The target is the DNA repair protein RadC from Cytobacillus, and the binder is a minibinder of 63 residues.

Target sequence (possibly one domain of the protein): MKEKTKTQIVFEVVKIKQIVRKKKLKLLEKIDTPAKTASIVRSHIGNDDREVFLIICLNANLKIIAIHRCHVGTVNSVNVSIGDVFKTCLLNNASTFIVAHNHPSCDATPSPEDIDLTRKLIEAGEILNIPLQDHIIVTQIGDYTSIVKEYISPFSRRVNL
Starting binder: MEEDLLRKKRKLFKLFFELKPDIFEGISEEDLEAMAESAVRRMREEGDDSYFDRLRAFLKKAQ

Predicted complex (target, then binder):
Amino acid sequence: MKEKTKTQIVFEVVKIKQIVRKKKLKLLEKIDTPAKTASIVRSHIGNDDREVFLIICLNANLKIIAIHRCHVGTVNSVNVSIGDVFKTCLLNNASTFIVAHNHPSCDATPSPEDIDLTRKLIEAGEILNIPLQDHIIVTQIGDYTSIVKEYISPFSRRVNL
Amino acid sequence: MEEDLLRKKRKLFKLFFELKPDIFEGISEEDLEAMAESAVRRMREEGDDSYFDRLRAFLKKAQ
């Protein structure tokens, strides 16, 4: 067991903060496309000057029932606690969920770490029976990436890895 | 009912640790238990007897 603070051994634990926004149209709107998801995500975090991670909890009809904002530093599987993501889903009785984050750099291209986190969330969701619908990256200039549709799905676009 | 839940929960818990320990590393046993219990409850509510078959199929693809 490491007993000393060396380099970056202190992991930033994602603390669950419940941010419930009462926007009737968007809170109860069915989320069935990446474009709709990106629009909602951008309204929450698109102009943030730091990377912010969102957990969007959905009911069985794909309607938003909660949006949680997490300050994680760099988005990756070390800084984003998979356990905390699924605790959030459990606390909100989510049937399924979406995650998202912004790139202040204005480049919506996912890093290898973004793709790795997405794969882990997919795997954990299958095991826990709370499936991940997508991982959306937004920027302040209006573009977005759907990681699941563009980098994960075997039947849409090939991932160049 | 409680016995059936407990059996499904134990099986799911073993799958967590045997098949994907790297995903669940650092998650407390208490949290894993709560997640496993929730998954078992959802299987019952949906009438979904095929959960373990879907999980096996998913894990075959991941290998």

Every structure and outcome below is a model prediction, not a measurement, so real experiments could turn out differently.

## Trial 1: K20E

K20 sits in a loop of the binder. It forms a salt bridge with the target's E123 and rests against the target's I127. What happens when its positive charge becomes a negative one?

Result: The modelled interface deteriorates, and the starting design remains the best design so far. The model finds no reliable placement for E20, so its new contacts can't be read. A likely reason is charge: glutamate would face the target's E123 with the same sign.

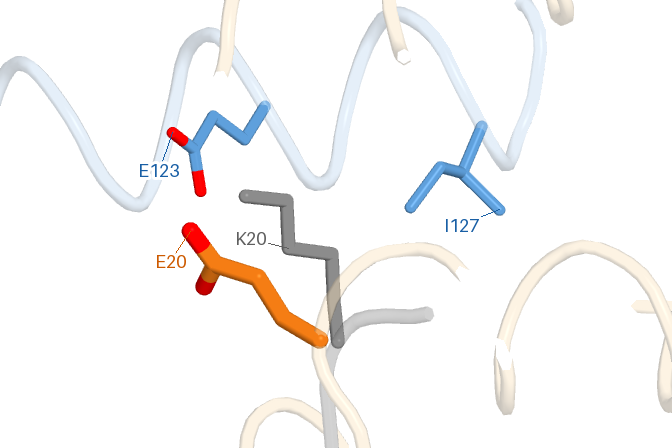
K20E laid onto the earlier design's pose, with the old side chain gray, the new one orange, and the target's E123 and I127 blue. Each close-up shows one of several predicted models, with close polar atoms joined by dashes; only those that persist from model to model count as bonds in the text.

## Trial 2: I23W

I23, in the same binder loop, touches only the target's E123. Does a large aromatic side chain do more here than a mid-sized greasy one?

Result: The modelled interface improves by a large margin, and I23W is carried forward. W23 reaches the target's I82, E123 and A124, and its backbone pairs with the backbone of G83. The binder also shifts. Its F24 now meets the target's G83 but leaves I127, M35 gains K87, and S38 hydrogen-bonds to the backbone of L90. K20 loses its salt bridge with E123, and F58 loses its contact there. The gain probably owes something to tryptophan's size, which lets it cover more of the target.

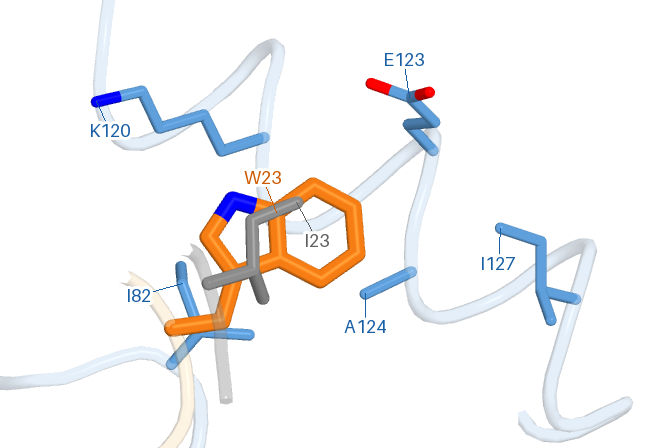
I23W beside the target's I82, K120, E123, A124 and I127.

## Trial 3: S50E

S50 is a binder loop residue with no steady contact to the target. Does it matter if this small polar side chain becomes a longer, charged one?

Result: It matters a great deal in the prediction: the modelled interface deteriorates sharply, and S50 stays. E50 has no dependable modelled position. Since S50 wasn't touching the target to begin with, the contacts don't explain the drop.

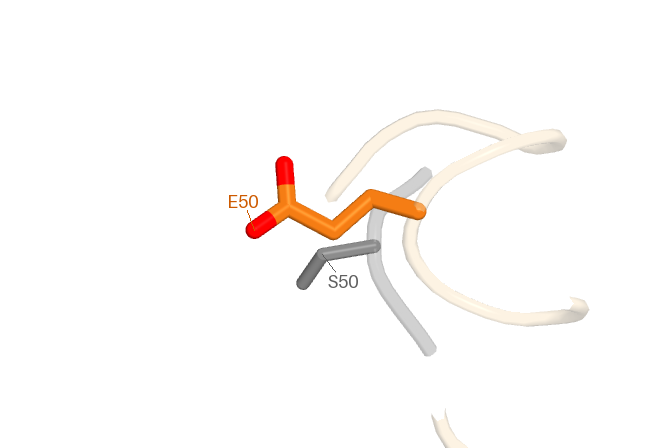
S50E laid onto the earlier design's pose, with no target residue close enough to be drawn.

## Trial 4: E37R

E37 lies on the binder's second helix and makes no steady contact with the target. This swap reverses its charge. Can a residue away from the contacts still count?

Result: The modelled interface improves, and E37R joins the best design so far. R37 doesn't touch the target steadily either. The one recorded gain is elsewhere, where the binder's R54 now rests against the target's I127. Nothing in the contacts shows how R37 would bring that about, so the cause stays open.

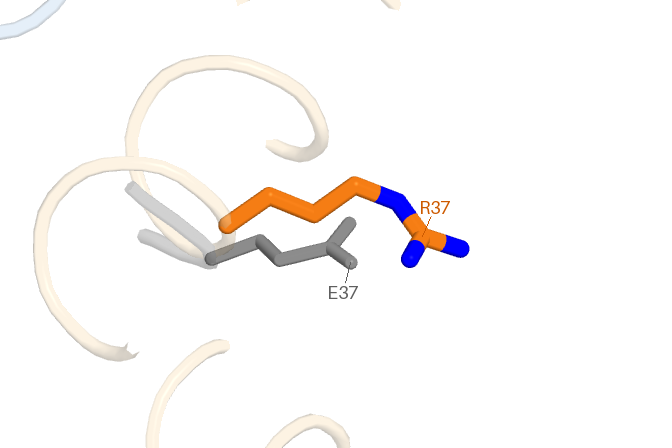
E37R, with no target residue close enough to be drawn.

## Trial 5: F13R

F13, on the binder's first helix, packs against the target's L90 and L128. Can a long, charged side chain take the place of this aromatic ring?

Result: The modelled interface deteriorates badly, so F13 is kept. R13 holds no steady contact with the target, and the whole binder is predicted in a different pose. The likely reason is polarity: a charged arginine is a poor match for two leucines.

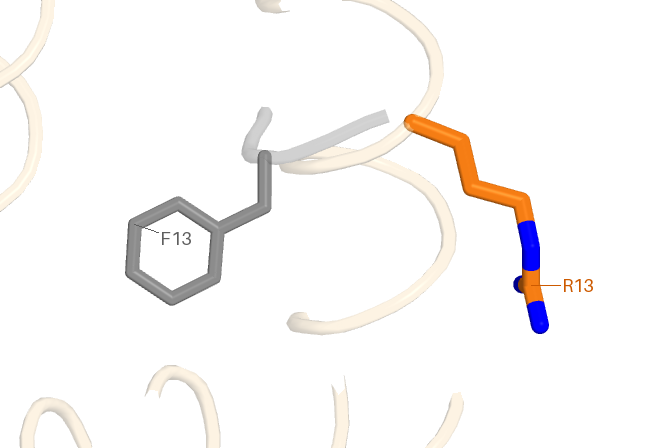
F13R, with the old binder laid onto the new pose and no target residue close enough to be drawn.

## Trial 6: E25I

E25 is a binder loop residue that only grazes the target's S81. Would a greasy side chain make better use of the spot?

Result: Here too the modelled interface deteriorates by a wide margin, and E25 stays. I25 can't be placed with confidence. So slight a contact with S81 is too little to account for so large a loss.

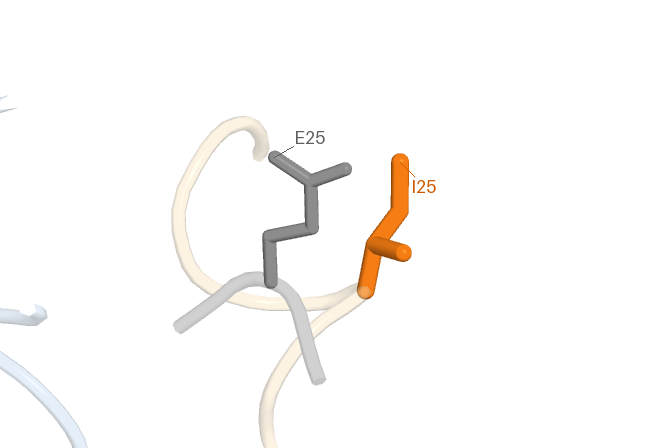
E25I laid onto the earlier design's pose, with no target residue close enough to be drawn.

## Trial 7: F16Q

F16, on the binder's first helix, packs against the target's I127 and L128. Will glutamine, smaller and polar, serve as well?

Result: The modelled interface deteriorates, though not drastically, and F16 stays. Q16 still touches both I127 and L128. Around it, the binder's F17 gains L128, F24 gains I82 and M35 gains L91, while I27 loses K87, S38 loses L90 and R54 loses I127. One plausible reason is that a polar side chain suits this greasy pair less well than an aromatic one, even where it keeps the contact.

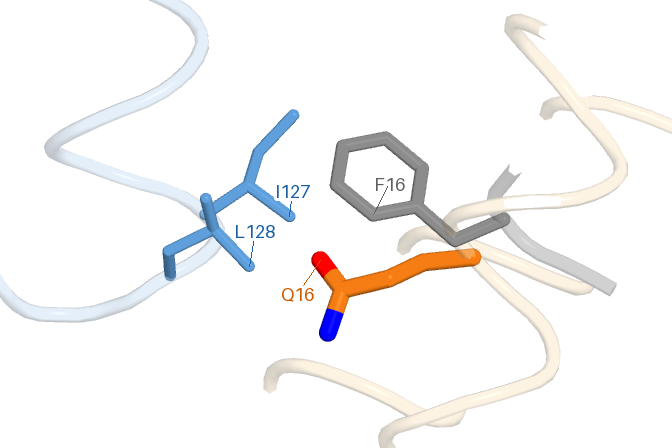
F16Q beside the target's I127 and L128.

## Trial 8: I27R

I27, a binder loop residue, packs against the target's G83 and K87. What does a long, positively charged side chain do in its place?

Result: There is a steep drop: the modelled interface deteriorates far below the best design so far, which keeps I27. R27 has no trustworthy position. Its positive charge would sit near the target's K87, also positive, and that repulsion is a likely part of the problem.

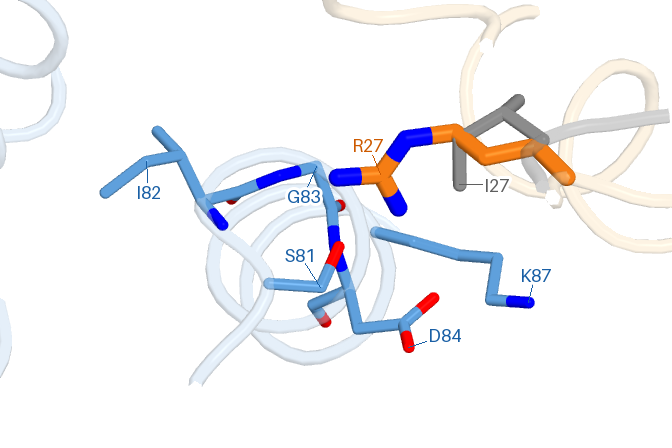
I27R laid onto the earlier design's pose, with the target's S81, I82, G83, D84 and K87.

## Trial 9: R42E

R42, on the binder's second helix, uses its side chain to hydrogen-bond to the backbone of the target's A94. Can glutamate, shorter and of opposite charge, stand in?

Result: The modelled interface deteriorates severely, and R42 is retained. E42 only brushes the target's A94 and S95, and the hydrogen bond is gone. The binder's E46 picks up a hydrogen bond to N129, while R54 loses I127. Losing arginine's length and charge probably costs more than E46 returns.

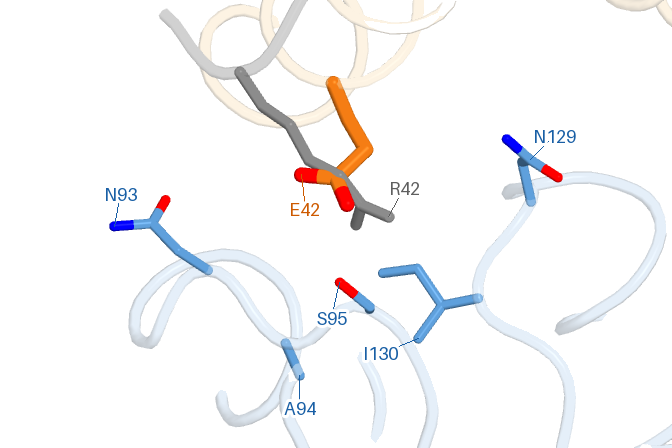
R42E beside the target's N93, A94, S95, N129 and I130.

## Trial 10: R54I

R54, on the binder's third helix, rests against the target's I127. Would isoleucine, greasy like its neighbor, be a better partner?

Result: No, the modelled interface deteriorates, and R54 stays for now. I54 does keep the contact with I127. The only listed loss is at the binder's I27, which no longer touches the target's K87. The contacts account for this result only weakly.

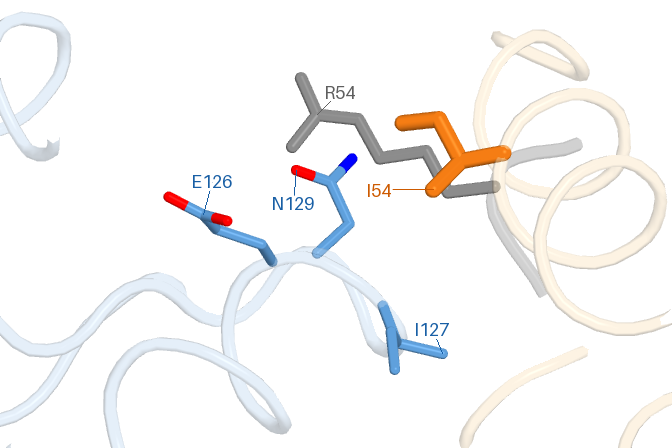
R54I beside the target's E126, I127 and N129.

## Trial 11: W23H

W23, brought in earlier, covers the target's I82, E123 and A124 and pairs with G83 through its backbone. Is a smaller, more polar ring enough?

Result: The modelled interface deteriorates heavily, and W23 holds its place. The model gives no confident position for H23. Histidine probably offers too little greasy surface to replace tryptophan.

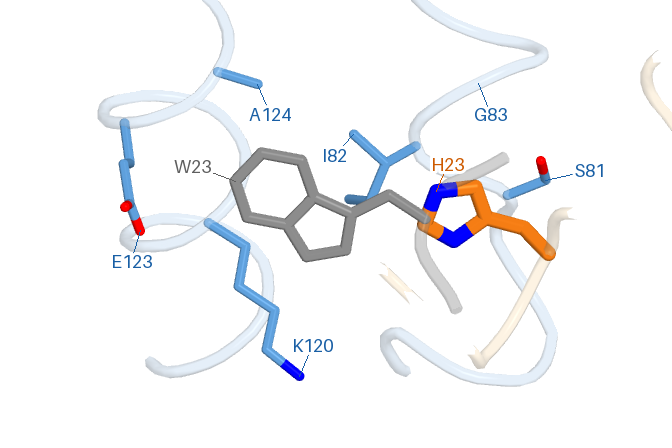
W23H laid onto the earlier design's pose, with the target's S81, I82, G83, K120, E123 and A124.

## Trial 12: I27F

Position 27 returns, with I27 still against the target's G83 and K87. This time the swap stays greasy but adds an aromatic ring. Does the extra size help?

Result: The modelled interface improves, and I27F is carried forward. F27 keeps G83 and K87 and adds the target's D84. Elsewhere, the binder's W23 now reaches I127, and R42 both packs against N93 and hydrogen-bonds to it. Phenylalanine's larger surface, with no charge to clash with K87, is a reasonable explanation.

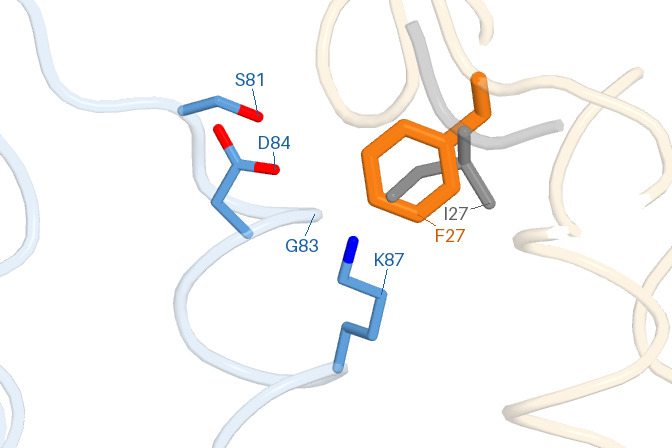
I27F beside the target's S81, G83, D84 and K87.

## Trial 13: Y51Q

Y51, in a binder loop, is tied to the target's N129 in three ways: its backbone hydrogen-bonds to N129, its side chain hydrogen-bonds to the backbone of N129, and it packs there too. Can glutamine keep this up?

Result: The modelled interface deteriorates by a large amount, and Y51 stays. Q51 hydrogen-bonds to the backbone of the target's L128 and packs on L128 and N129. S50 gains a hydrogen bond to N129, but F13 loses L90, and R42 loses both its contacts with N93. Those losses may explain part of the drop.

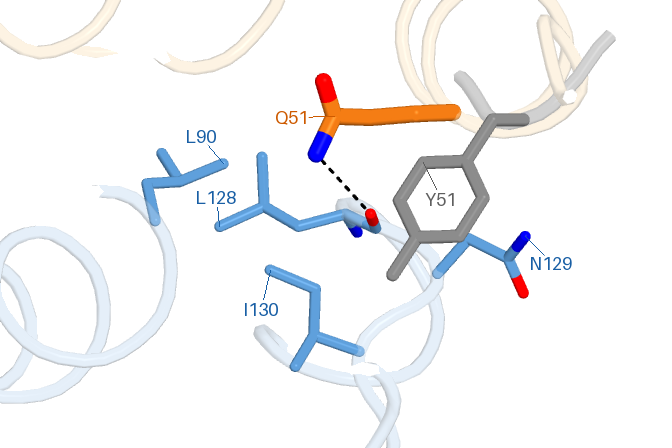
Y51Q, with the old binder laid onto the new pose and the target's L90, L128, N129 and I130.

## Trial 14: R41Q, Y51Q and R54N

Y51Q is tried again, now with two partners. R41, on the second helix, hydrogen-bonds to the backbone of the target's L90 and L91. Y51 holds N129 as before. R54 hydrogen-bonds to the backbone of E126, forms a salt bridge with E126 and packs on I127. Does the company change the outcome?

Result: It does, and the modelled interface improves; all three swaps are carried forward. Q41 has no steady contact with the target. Q51 hydrogen-bonds to the backbone of both L128 and N129. N54 keeps its hydrogen bond to the backbone of E126 and its contact with I127, but not the salt bridge. Y51Q alone fares far worse, so the benefit depends on the combination, and it can't be divided among the three.

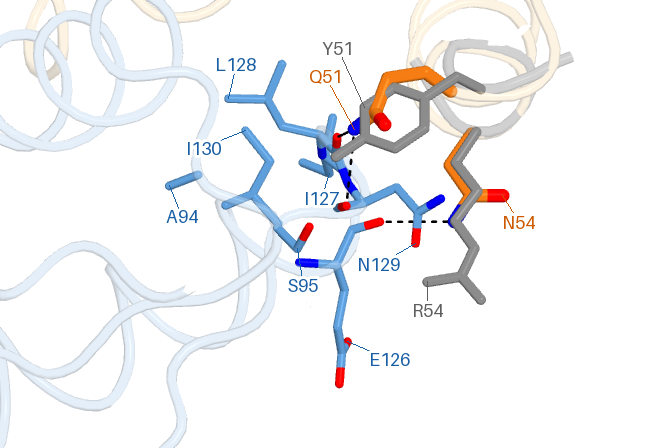
Y51Q and R54N beside the target's A94, S95, E126, I127, L128, N129 and I130.

## Trial 15: F27D, A34S and N54S

F27 packs on the target's G83, D84 and K87. A34, on the second helix, only skims L91. N54 hydrogen-bonds to the backbone of E126 and packs on I127. Could a negative charge facing K87, alongside two small serines, do better?

Result: The modelled interface deteriorates greatly, and none of the three is kept. D27 does form a salt bridge with K87, S34 has no steady contact, and S54 hydrogen-bonds to S95 instead. The binder takes a different pose. That salt bridge evidently doesn't rescue the prediction, but the swaps came together, so the blame can't be assigned.

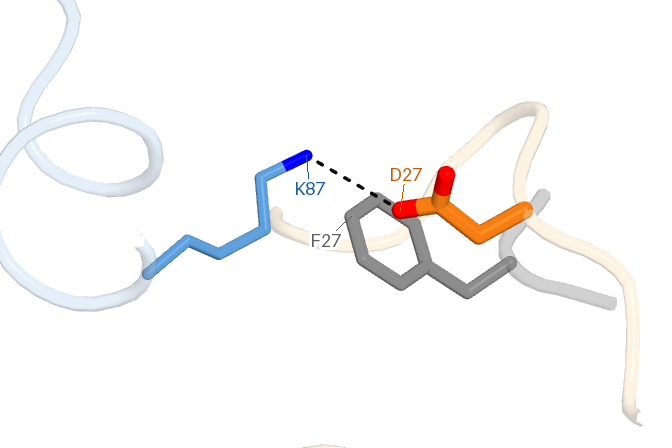
F27D, with the old binder laid onto the new pose and the target's K87.

## Trial 16: F24D, D31E and L55D

F24 packs on the target's G83. D31, on the second helix, forms a salt bridge with K87 and packs on it. L55, on the third helix, packs on I127 and pairs with it backbone to backbone. What follows when two greasy residues turn acidic and an existing acid grows longer?

Result: The modelled interface deteriorates drastically, and all three original residues stay. None of the new side chains has a confident position. Putting a charge in place of L55, next to the greasy I127, may well contribute, but no swap was tested alone.

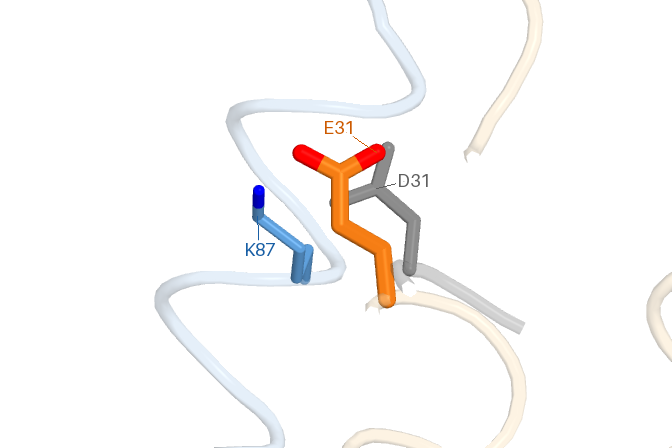
D31E laid onto the earlier design's pose, with the target's K87.

## Trial 17: F27K

F27 again packs on the target's G83, D84 and K87. Can lysine, long and flexible but positively charged, hold the same place?

Result: The modelled interface deteriorates profoundly, and F27 stays. K27 can't be placed reliably. As with arginine here, the likely trouble is a positive charge brought close to the target's K87.

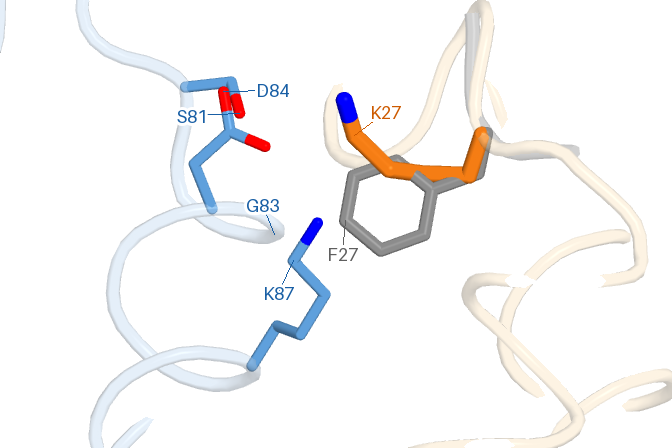
F27K laid onto the earlier design's pose, with the target's S81, G83, D84 and K87.

## The overall best

The best design overall is the one from trial 14. It carries I23W, I27F, E37R, R41Q, Y51Q and R54N, and its modelled interface is far better than that of the starting design.

Final binder: MEEDLLRKKRKLFKLFFELKPDWFEGFSEEDLEAMARSAVQRMREEGDDSQFDNLRAFLKKAQ

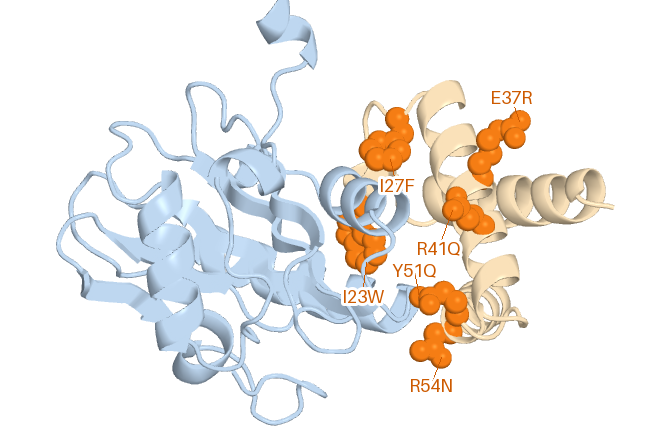
The whole final complex, with the target pale blue, the binder pale orange, and the side chains that differ from the start shown as orange spheres.

## What this target wants from a binder

The predictions favor large aromatic residues in the binder's loop at 23 and 27. W23 spans the target's I82, E123, A124 and I127, where isoleucine did less and histidine failed to hold a confident pose. F27 covers G83, D84 and K87. Isoleucine was weaker there, and arginine and lysine were far worse, so positive charge near K87 is best avoided. Aspartate at 27 also did badly, though only alongside other swaps.

On the first helix, F13 and F16 should stay greasy and aromatic to meet L90, I127 and L128. Arginine at 13 cost far more than glutamine at 16.

Charge matters where it has a partner. K20 suits E123, and R42 suits the exposed backbone around C89 and A94; turning either into glutamate hurt. D31 pairs with K87, but its one swap came in a group, as did those at F24 and L55, so their separate worth is unproven.

Polar side chains at 51 and 54 can work beside L128, N129 and E126, but Q51 was favorable only together with Q41 and N54. Finally, residues with little or no contact aren't free to change: the predictions favor keeping E25 and S50 and having arginine at 37, for reasons the contacts don't reveal.